How does a small protein grip a surface that is partly greasy and partly charged? Burying a hydrophobic side chain releases water, but burying a charge strips away water that a partner must replace. That was the problem posed by a largely helical site on a bacterial DUF1844 domain-containing protein, where methionine, leucine and tyrosine lay among acids and bases.

The target's sequence: MQSYALSAAECTLLHQAAGMAGDRLSRHENDAGVRVMETLIAQLETQPAKVRLSELQREVLGKMLMNISYDLLQADEDGQSALAETLAERLFEDEQGETE

The starting design, a 90-residue minibinder: SPSPGTPAGRARRRRELKDARLYALKLIYNVEDAIATANVAIRKLSPIADESPAARELIKELEELKEELKEIKEELEEIAKEIRKEEKAV

Predicted starting complex, target first:
């Protein structure tokens, strides 16, 4: 588990990513993963200043954020696209196992 | 379009490379999704495989498809890495 400080925009992006992740995990019949994402979605709906994410959550959410970054780039929302990509890279870079 | 050597031209080139890289990552993710979906299908077909030659054949075809998809994923990963290197060099 690692803690991440989130802006309001990052919280919105992460909320969207968690929804996409949950949908994909449901199609793969990964019920434990779906429950993890449902819990995270409920937490993010409070717009927390920080969130704790497991290694599994970071990997899946980072991948969803890269897809979101692509969609934002297609919509000419370059700033938000960069924000989503940067957030994804933060999630990928913390695979060293440290807890914050 | 702006000349490649100008700040605006470099920004456009970086955006084009980012677009291509993110699309490659999207394809990788779709390939991973297809592999996982194939695994679910094999698991659902397995209980009836003894009774159904069609189910056995479909399982065989899904296993072959998974192997082809893994090869495609590896190729896309190399493409995305090459685009990232070019993007950083702009």
């Amino acid at each position: 588990m690692q803690s991440y400080a989130l802006s309001a925009a990052e919280c919105t992006l992460l909320h969207q990513a968690a929804g996409m992740a949950g949908d994909r995990l449901s199609r793969h019949e990964n019920d434990a993963g779906v429950r993890v994402m449902e819990t995270l979605i409920a937490q993010l709906e409070t717009q927390p200043a920080k969130v704790r994410l497991s290694e599994l959550q970071r990997e899946v959410l980072g991948k969803m954020l890269m897809n979101i970054s692509y969609d934002l780039l297609q919509a000419d929302e370059d700033g938000q696209s960069a924000l989503a990509e940067t957030l994804a890279e933060r999630l990928f870079e913390d695979e060293q196992g440290e807890t914050e | 379009s702006p000349s490649p050597g100008t700040p605006a031209g470099r920004a456009r080139r970086r955006r084009e490379l980012k677009d291509a890289r993110l699309y490659a990552l999207k394809l990788i993710y779709n390939v991973e999704d297809a592999i996982a979906t194939a695994n679910v299908a094999i698991r659902k077909l397995s209980p009836i495989a003894d009774e159904s030659p069609a189910a056995r054949e479909l399982i065989k075809e899904l296993e072959e498809l998974k192997e082809e998809l893994k090869e495609i994923k590896e190729e896309l990963e190399e493409i995305a890495k090459e685009i990232r290197k070019e993007e950083k060099a702009v």

Every structure and outcome here was computed, and none was measured.

The binder started with its first helix laid along the site. Its R15, K18 and R21 faced the target's acidic D76, D78 and E85. The middle of the helix rested on the target's M66, Y70 and L73, and the far end met the target's R24, R27, H28 and E29. Each design was made from the best one so far, which we'll call the template.

## Design 1: R43Q

Against the target, the R43Q form was predicted to perform on a par with the template. Position 43, toward the far end of the binder's first helix, made no lasting target contact as either arginine or glutamine, which may be why its charge mattered little here. The template stayed.

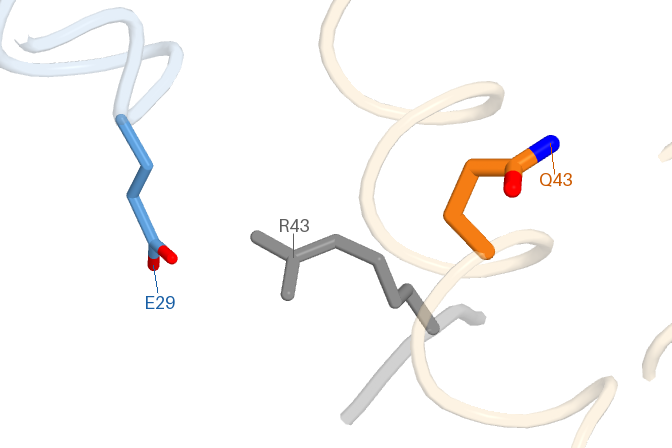
R43Q near the target's E29, with the old side chain in gray, the new one in orange and target residues in blue. Dashes in these pictures mark polar contacts in a single prediction; some don't hold up in repeat predictions, and the text doesn't count them.

## Design 2: R84K

With R84K in place, predicted binding was stronger than the template's. On the binder's second helix, R84 had formed a salt bridge with the target's E89, whereas the lysine held no steady contact. The contacts don't explain this gain, but R84K was carried forward.

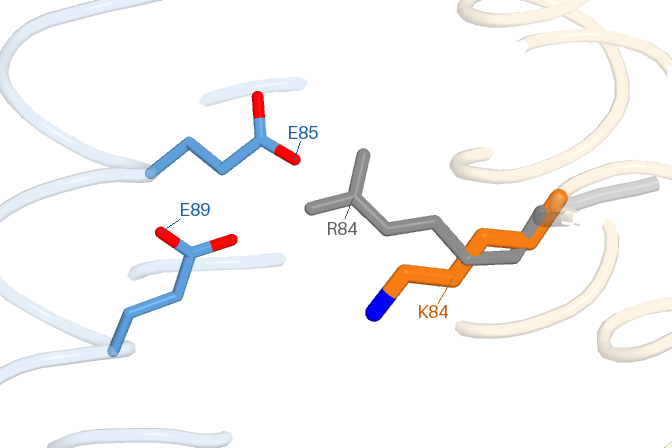
R84K with the target's E85 and E89.

## Design 3: R15A

For the R15A variant, expected binding was far weaker than the template's. The binder's R15 had bridged to the target's D76 and D78, lain against L73 and hydrogen-bonded to that leucine's backbone. Alanine did none of this, and the binder's K18 also slipped off L73. Arginine probably suited the spot because it combines a long, greasy stem with a charged tip that donates hydrogen bonds.

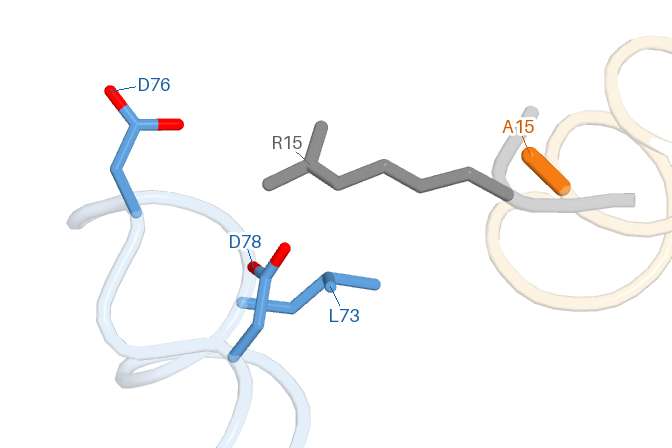
R15A with the target's L73, D76 and D78.

## Design 4: K18L

The model's verdict on K18L was impaired binding. Leucine kept the lysine's contact with the target's L73 but gave up its salt bridge to E85. Hydrophobic contact alone, it seemed, did only part of the job at this first-helix position.

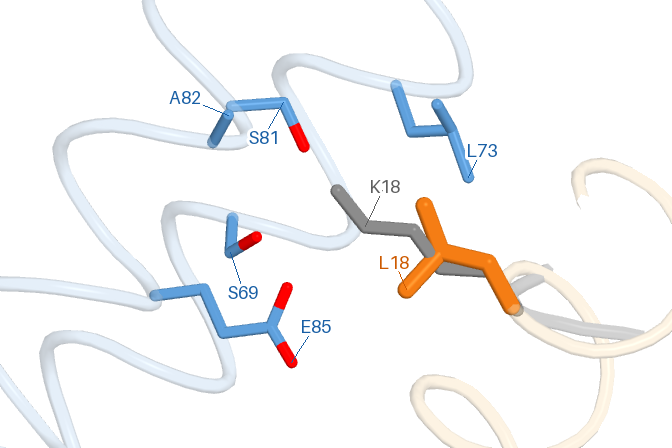
K18L with the target's L73, S81 and E85.

## Design 5: R21K

The R21K variant was predicted to bind about as tightly as the template. One turn further along the helix, lysine took over the arginine's salt bridge to the target's E85, suggesting that either positive group would serve. The template was unchanged.

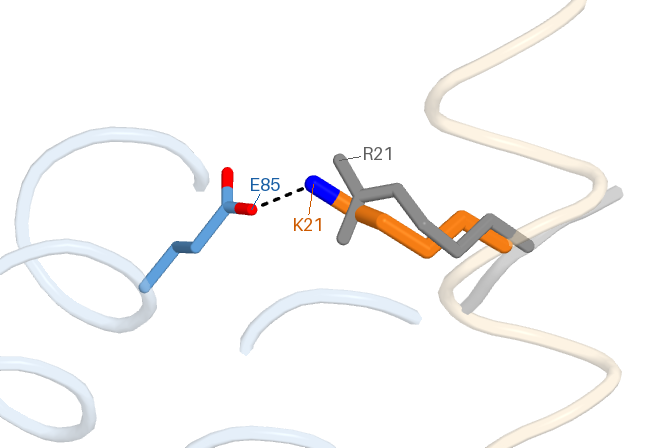
R21K with the target's E85.

## Design 6: R21E

Predicted affinity for R21E was severely compromised. The salt bridge to the target's E85 gave way to a pair of neighboring negative charges. Taken with the lysine result, this suggested that the sign of the charge at binder position 21 mattered more than its shape.

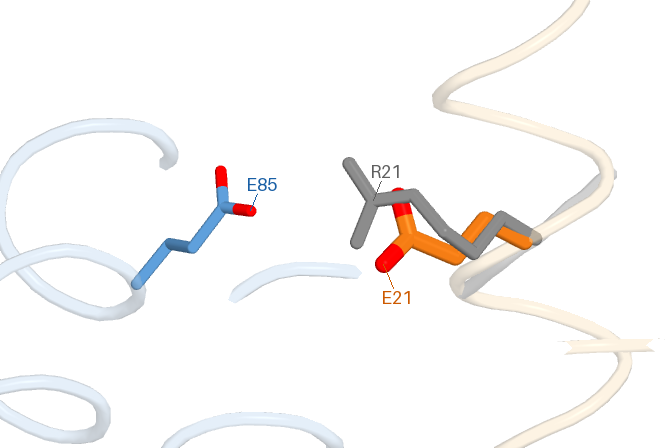
R21E with the target's E85.

## Design 7: R15Q

The R15Q form was predicted to perform far worse than the template. It could not be placed reliably on the target, so there were no new contacts to read. Glutamine can donate hydrogen bonds, but it is shorter than arginine and neutral, and presumably could not replace the salt bridges to the target's D76 and D78.

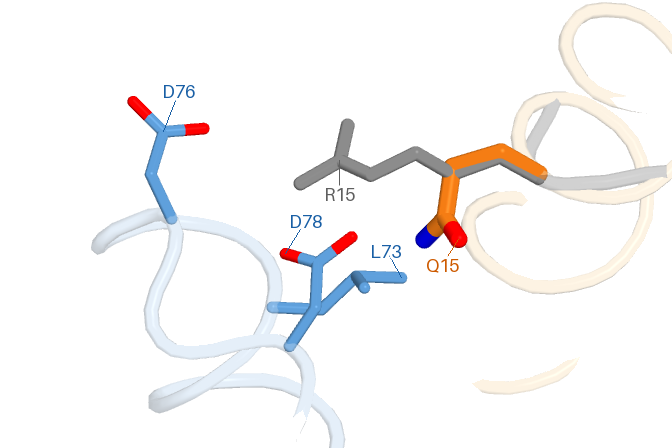
R15Q, laid onto the template's pose, with the target's L73, D76 and D78.

## Design 8: L22H

With L22H, modelled binding was much weaker than the template's. In the middle of the binding helix, leucine had nestled against the target's S69 and Y70, while histidine touched M66 and Y70. The binder's R15 also lost its hold on the target's D76 and the L73 backbone, and K18 left L73. A flat, polar ring may have fitted poorly enough to unsettle its neighbors.

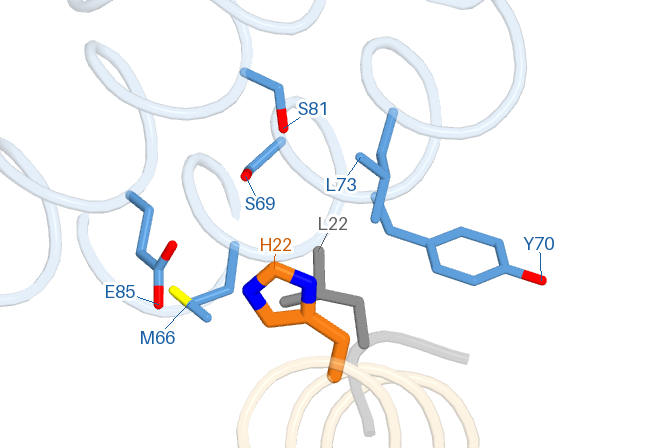
L22H with the target's M66, S69, Y70 and L73.

## Design 9: K26R

For K26R, expected binding was stronger than the template's. The binder's lysine had simply rested on the target's Y70. Arginine kept that contact, hydrogen-bonded to the side chain and backbone of N67, and formed a salt bridge with D71. Its broad guanidinium group can engage several partners at once, which likely explained the gain. K26R joined R84K in the template.

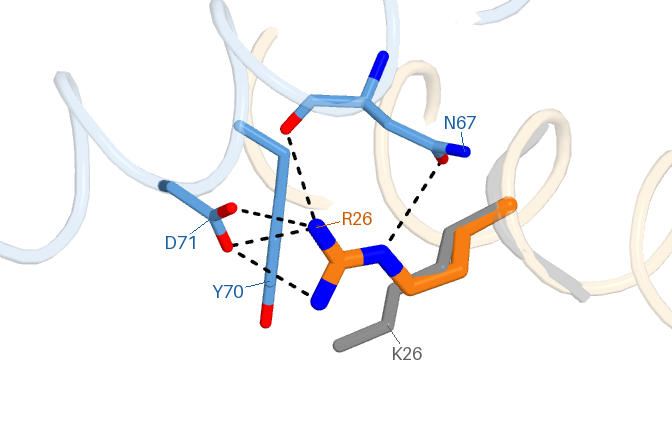
K26R with the target's N67, Y70 and D71.

## Design 10: D33E

The model returned impaired binding for D33E. The binder's aspartate had touched the target's R24, bridged to R27 and hydrogen-bonded to H28. The longer glutamate kept the R27 and H28 bonds and added a bridge to R24. Nearby, the binder's Y29 shifted from the target's K63 toward R24 and M64, and V40 left the target's E29. These contacts offered no clear reason for the decline.

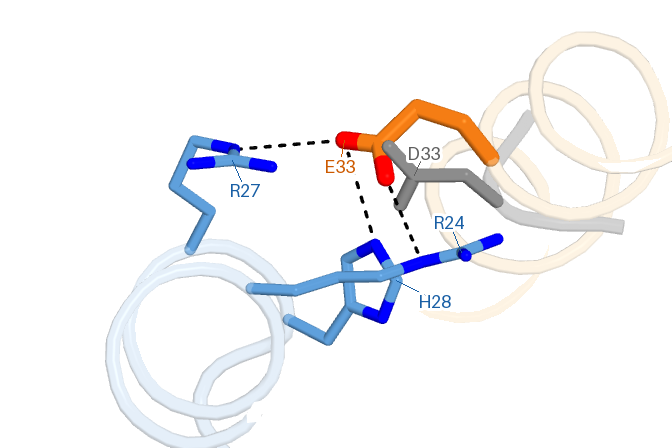
D33E with the target's R24, R27 and H28.

## Design 11: Y23V

The Y23V variant was predicted to bind far less tightly than the template. Both residues touched the target's Y70, so the contacts alone don't account for the size of the loss. Valine offers less surface than an aromatic ring and is less comfortable in a helix, and either could have contributed.

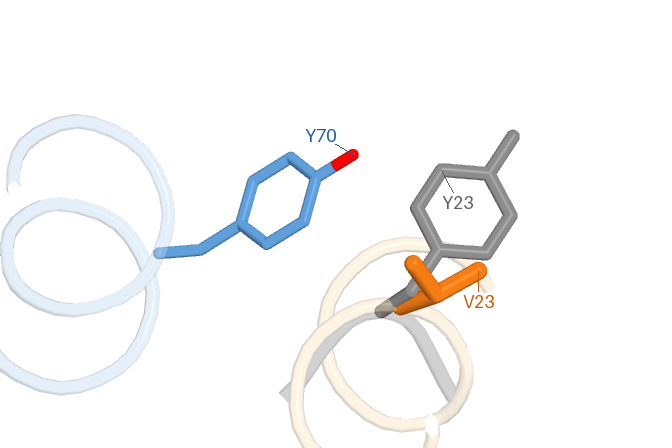
Y23V with the target's Y70.

## Design 12: R15Q, K18F, L25M, R43L

Predicted affinity for this combination fell sharply. The binder's Q15 only grazed the target's L73, with no bridges to D76 or D78. F18 lay against L73 and E85 but lost the lysine's polar bonds to S81 and E85. M25 kept the contact with M66, while L43 dropped a bridge to E29 that arginine made in this template. R15Q had been very damaging alone, so the others could not be judged separately.

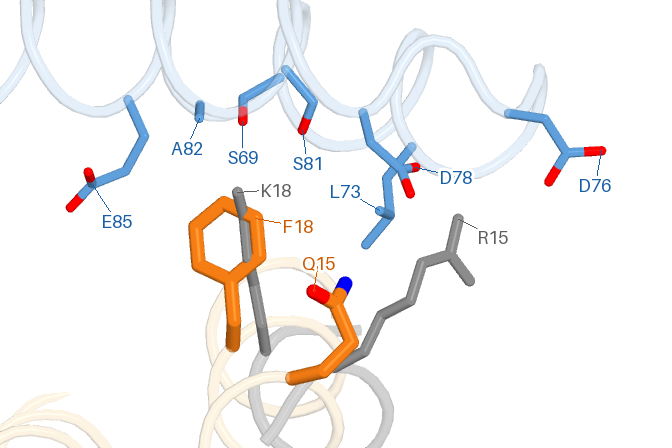
K18F and R15Q with the target's L73, D76, D78, S81 and E85.

## Design 13: Y23F, L25G, R26H, Y29P

This form was predicted to perform far worse than the template. The binder's F23 stayed on the target's Y70, but G25 lost M66. H26 retained Y70 and a hydrogen bond to N67 without bridging to D71. P29 touched M64 in place of the tyrosine's contacts with R24 and K63. Glycine and proline also tend to destabilize helices, though no one mutation could be singled out.

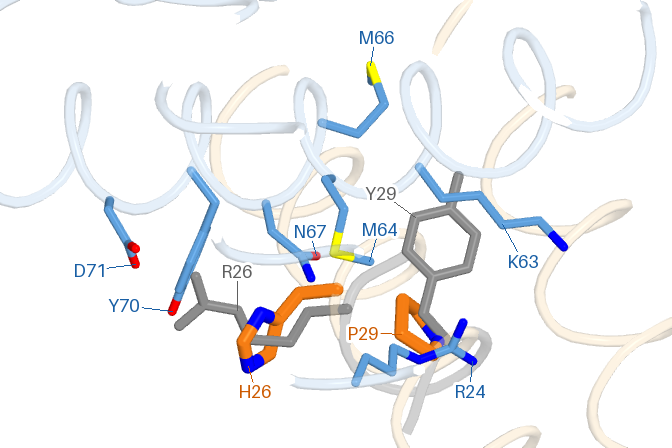
Y29P and R26H with the target's R24, K63, M64, N67, Y70 and D71.

## Design 14: K44R

With K44R in place, predicted binding was about the same as the template's. At the far end of the binder's interface, both residues bridged to E29 in a target loop, so either base appeared adequate. The template kept its lysine.

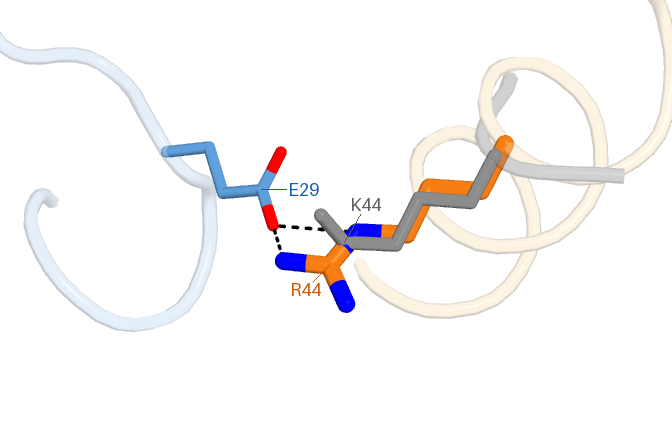
K44R with the target's E29.

## Design 15: D33N

For D33N, expected binding was weaker than the template's. Asparagine hydrogen-bonded to the target's R24 and touched H28, but lost the aspartate's bridge to R27 and hydrogen bond to H28. Removing an acid beside these arginines plausibly hurt. Yet glutamate had also fared worse, so charge could not be the whole story at binder position 33.

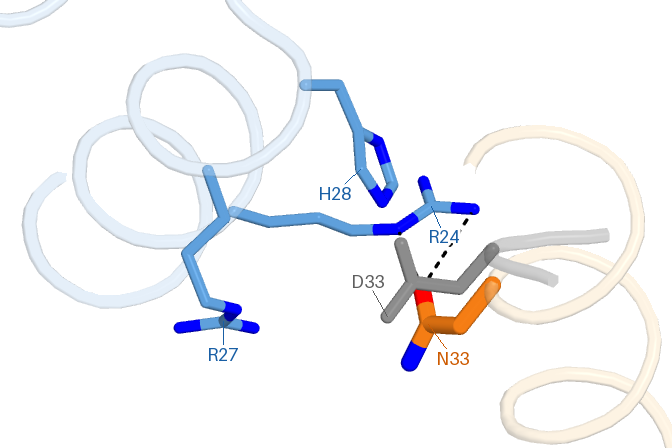
D33N with the target's R24, R27 and H28.

## Design 16: R15V, L22Y, E32Y, K44N

The model gave severely impaired binding for this set, and no trustworthy arrangement of the complex. The mutations removed the binder side chains that had bridged to the target's D76, D78, K63 and E29, and enlarged the one resting on S69 and Y70. Losing R15 might have been enough, judging from earlier designs, but the blame could not be divided.

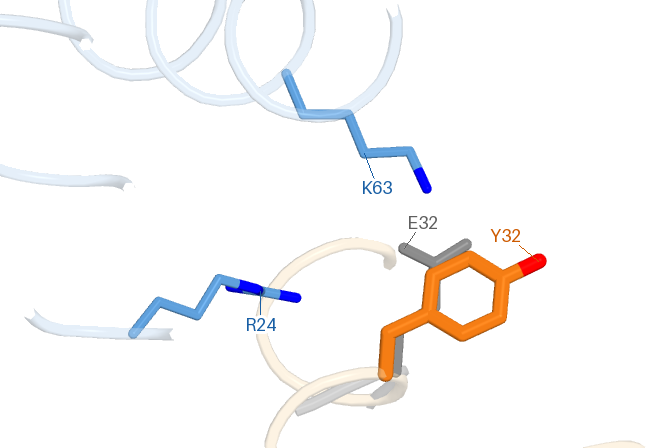
E32Y, laid onto the template's pose, with the target's R24 and K63.

## Design 17: D19Y, R21K, R26E, D33E

This variant was predicted to bind much less tightly than the template. The binder's Y19 spread over the target's Y70, L73 and Q74 but lost the hydrogen bond to Q74. K21 still bridged to E85, and E33 to R24 and R27. E26 kept only the Y70 contact, abandoning N67 and D71. That charge reversal was a reasonable suspect, though it was never tested alone.

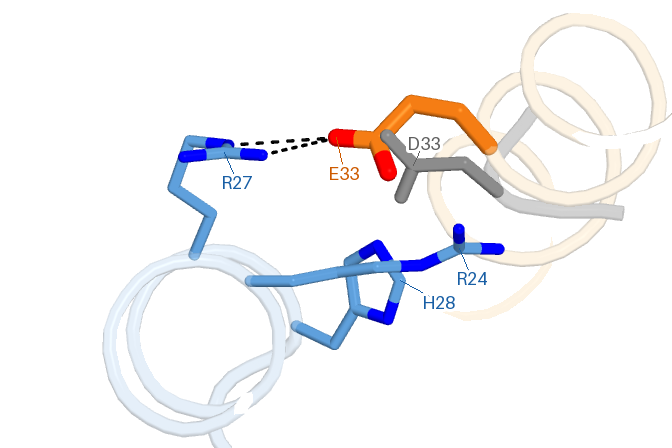
D33E with the target's R24, R27 and H28.

## Design 18: Y29H, T37Q, V40K, R43K

Predicted affinity for this group was compromised. The binder's H29 kept a backbone hydrogen bond with the target's R24, and touched R24 and M64 instead of K63. Q37 made no steady contact. K40 left the target's H28 and bridged to E29, while positions 43 and 44 lost their own bridges to it. The new charge may merely have displaced existing partners, but its effect was not isolated.

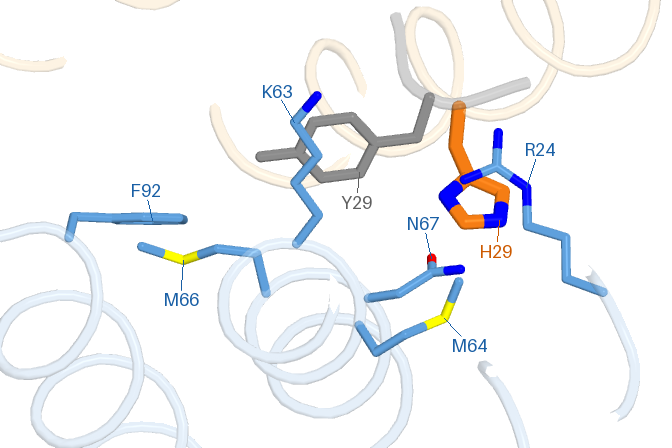
Y29H with the target's R24, K63, M64 and N67.

## Design 19: D19N, D33E, A36G, T37D

Against the target, this form was predicted to perform better than the template. The binder's N19 preserved the aspartate's contacts with the target's L73 and Q74. E33 bridged to R24 and R27 and hydrogen-bonded to H28, including through the backbone. G36 only brushed H28, where alanine had sat against it, and D37 gained a hydrogen bond to H28 that threonine had lacked.

D33E alone had been unfavorable, so its surroundings evidently mattered. Perhaps glycine made room for the acids to settle around the target's H28, but no mutation could take sole credit. All were carried forward.

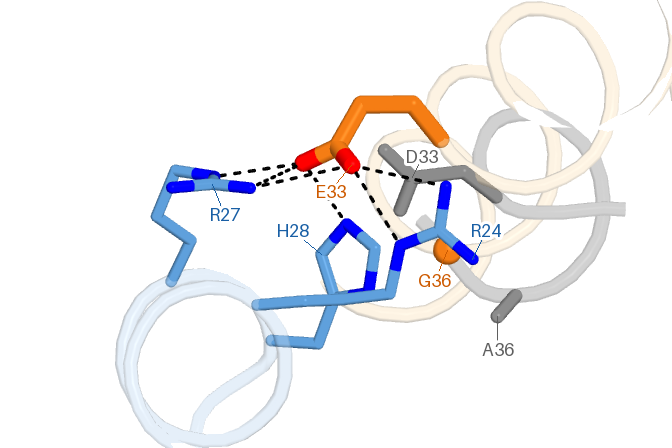
D33E and A36G with the target's R24, R27 and H28.

## The final design

Design 19 was the best overall, with a confidently modelled interface and predicted binding far stronger than at the start. It carried D19N, K26R, D33E, A36G, T37D and R84K. In this model, its K84 did bridge to the target's E89.

The final sequence: SPSPGTPAGRARRRRELKNARLYALRLIYNVEEAIGDANVAIRKLSPIADESPAARELIKELEELKEELKEIKEELEEIAKEIKKEEKAV

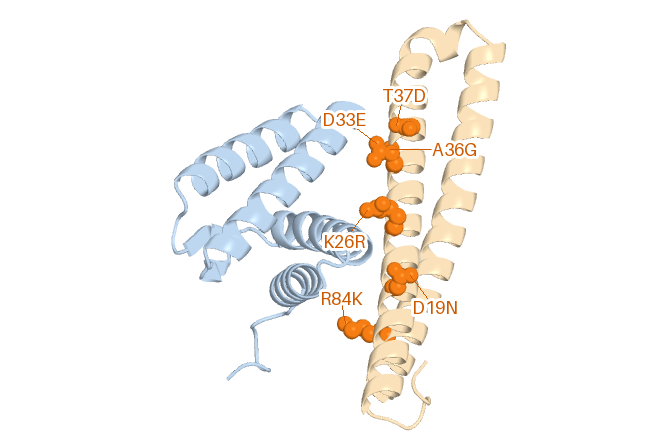
The final complex, with the target in pale blue, the binder in pale orange and side chains that differ from the start as orange spheres.

## What this target wanted

The predictions favored a helix whose chemistry changed along its length. Facing the target's acidic D76, D78 and E85, they favored arginine at binder position 15, lysine at 18 and either base at 21. In the middle, they favored leucine at 22 and tyrosine at 23 against the target's Y70, with arginine at 26 reaching N67 and D71. The binder's L25 and Y29 covered the target's methionines, though neither was changed alone.

Toward the target's R24, R27 and H28, the preferred arrangement was glutamate at 33, glycine at 36 and aspartate at 37, supported only as a set with N19. Either base served at 44 opposite the target's E29, and lysine was preferred at 84 for reasons that stayed unclear.

The predictions argued against replacing the binder's R15, removing the charge at 18 or 33, placing an acid at 21, or putting histidine at 22 or valine at 23. They also cautioned against judging by salt bridges alone, since a design could gain one and still be predicted to bind less well.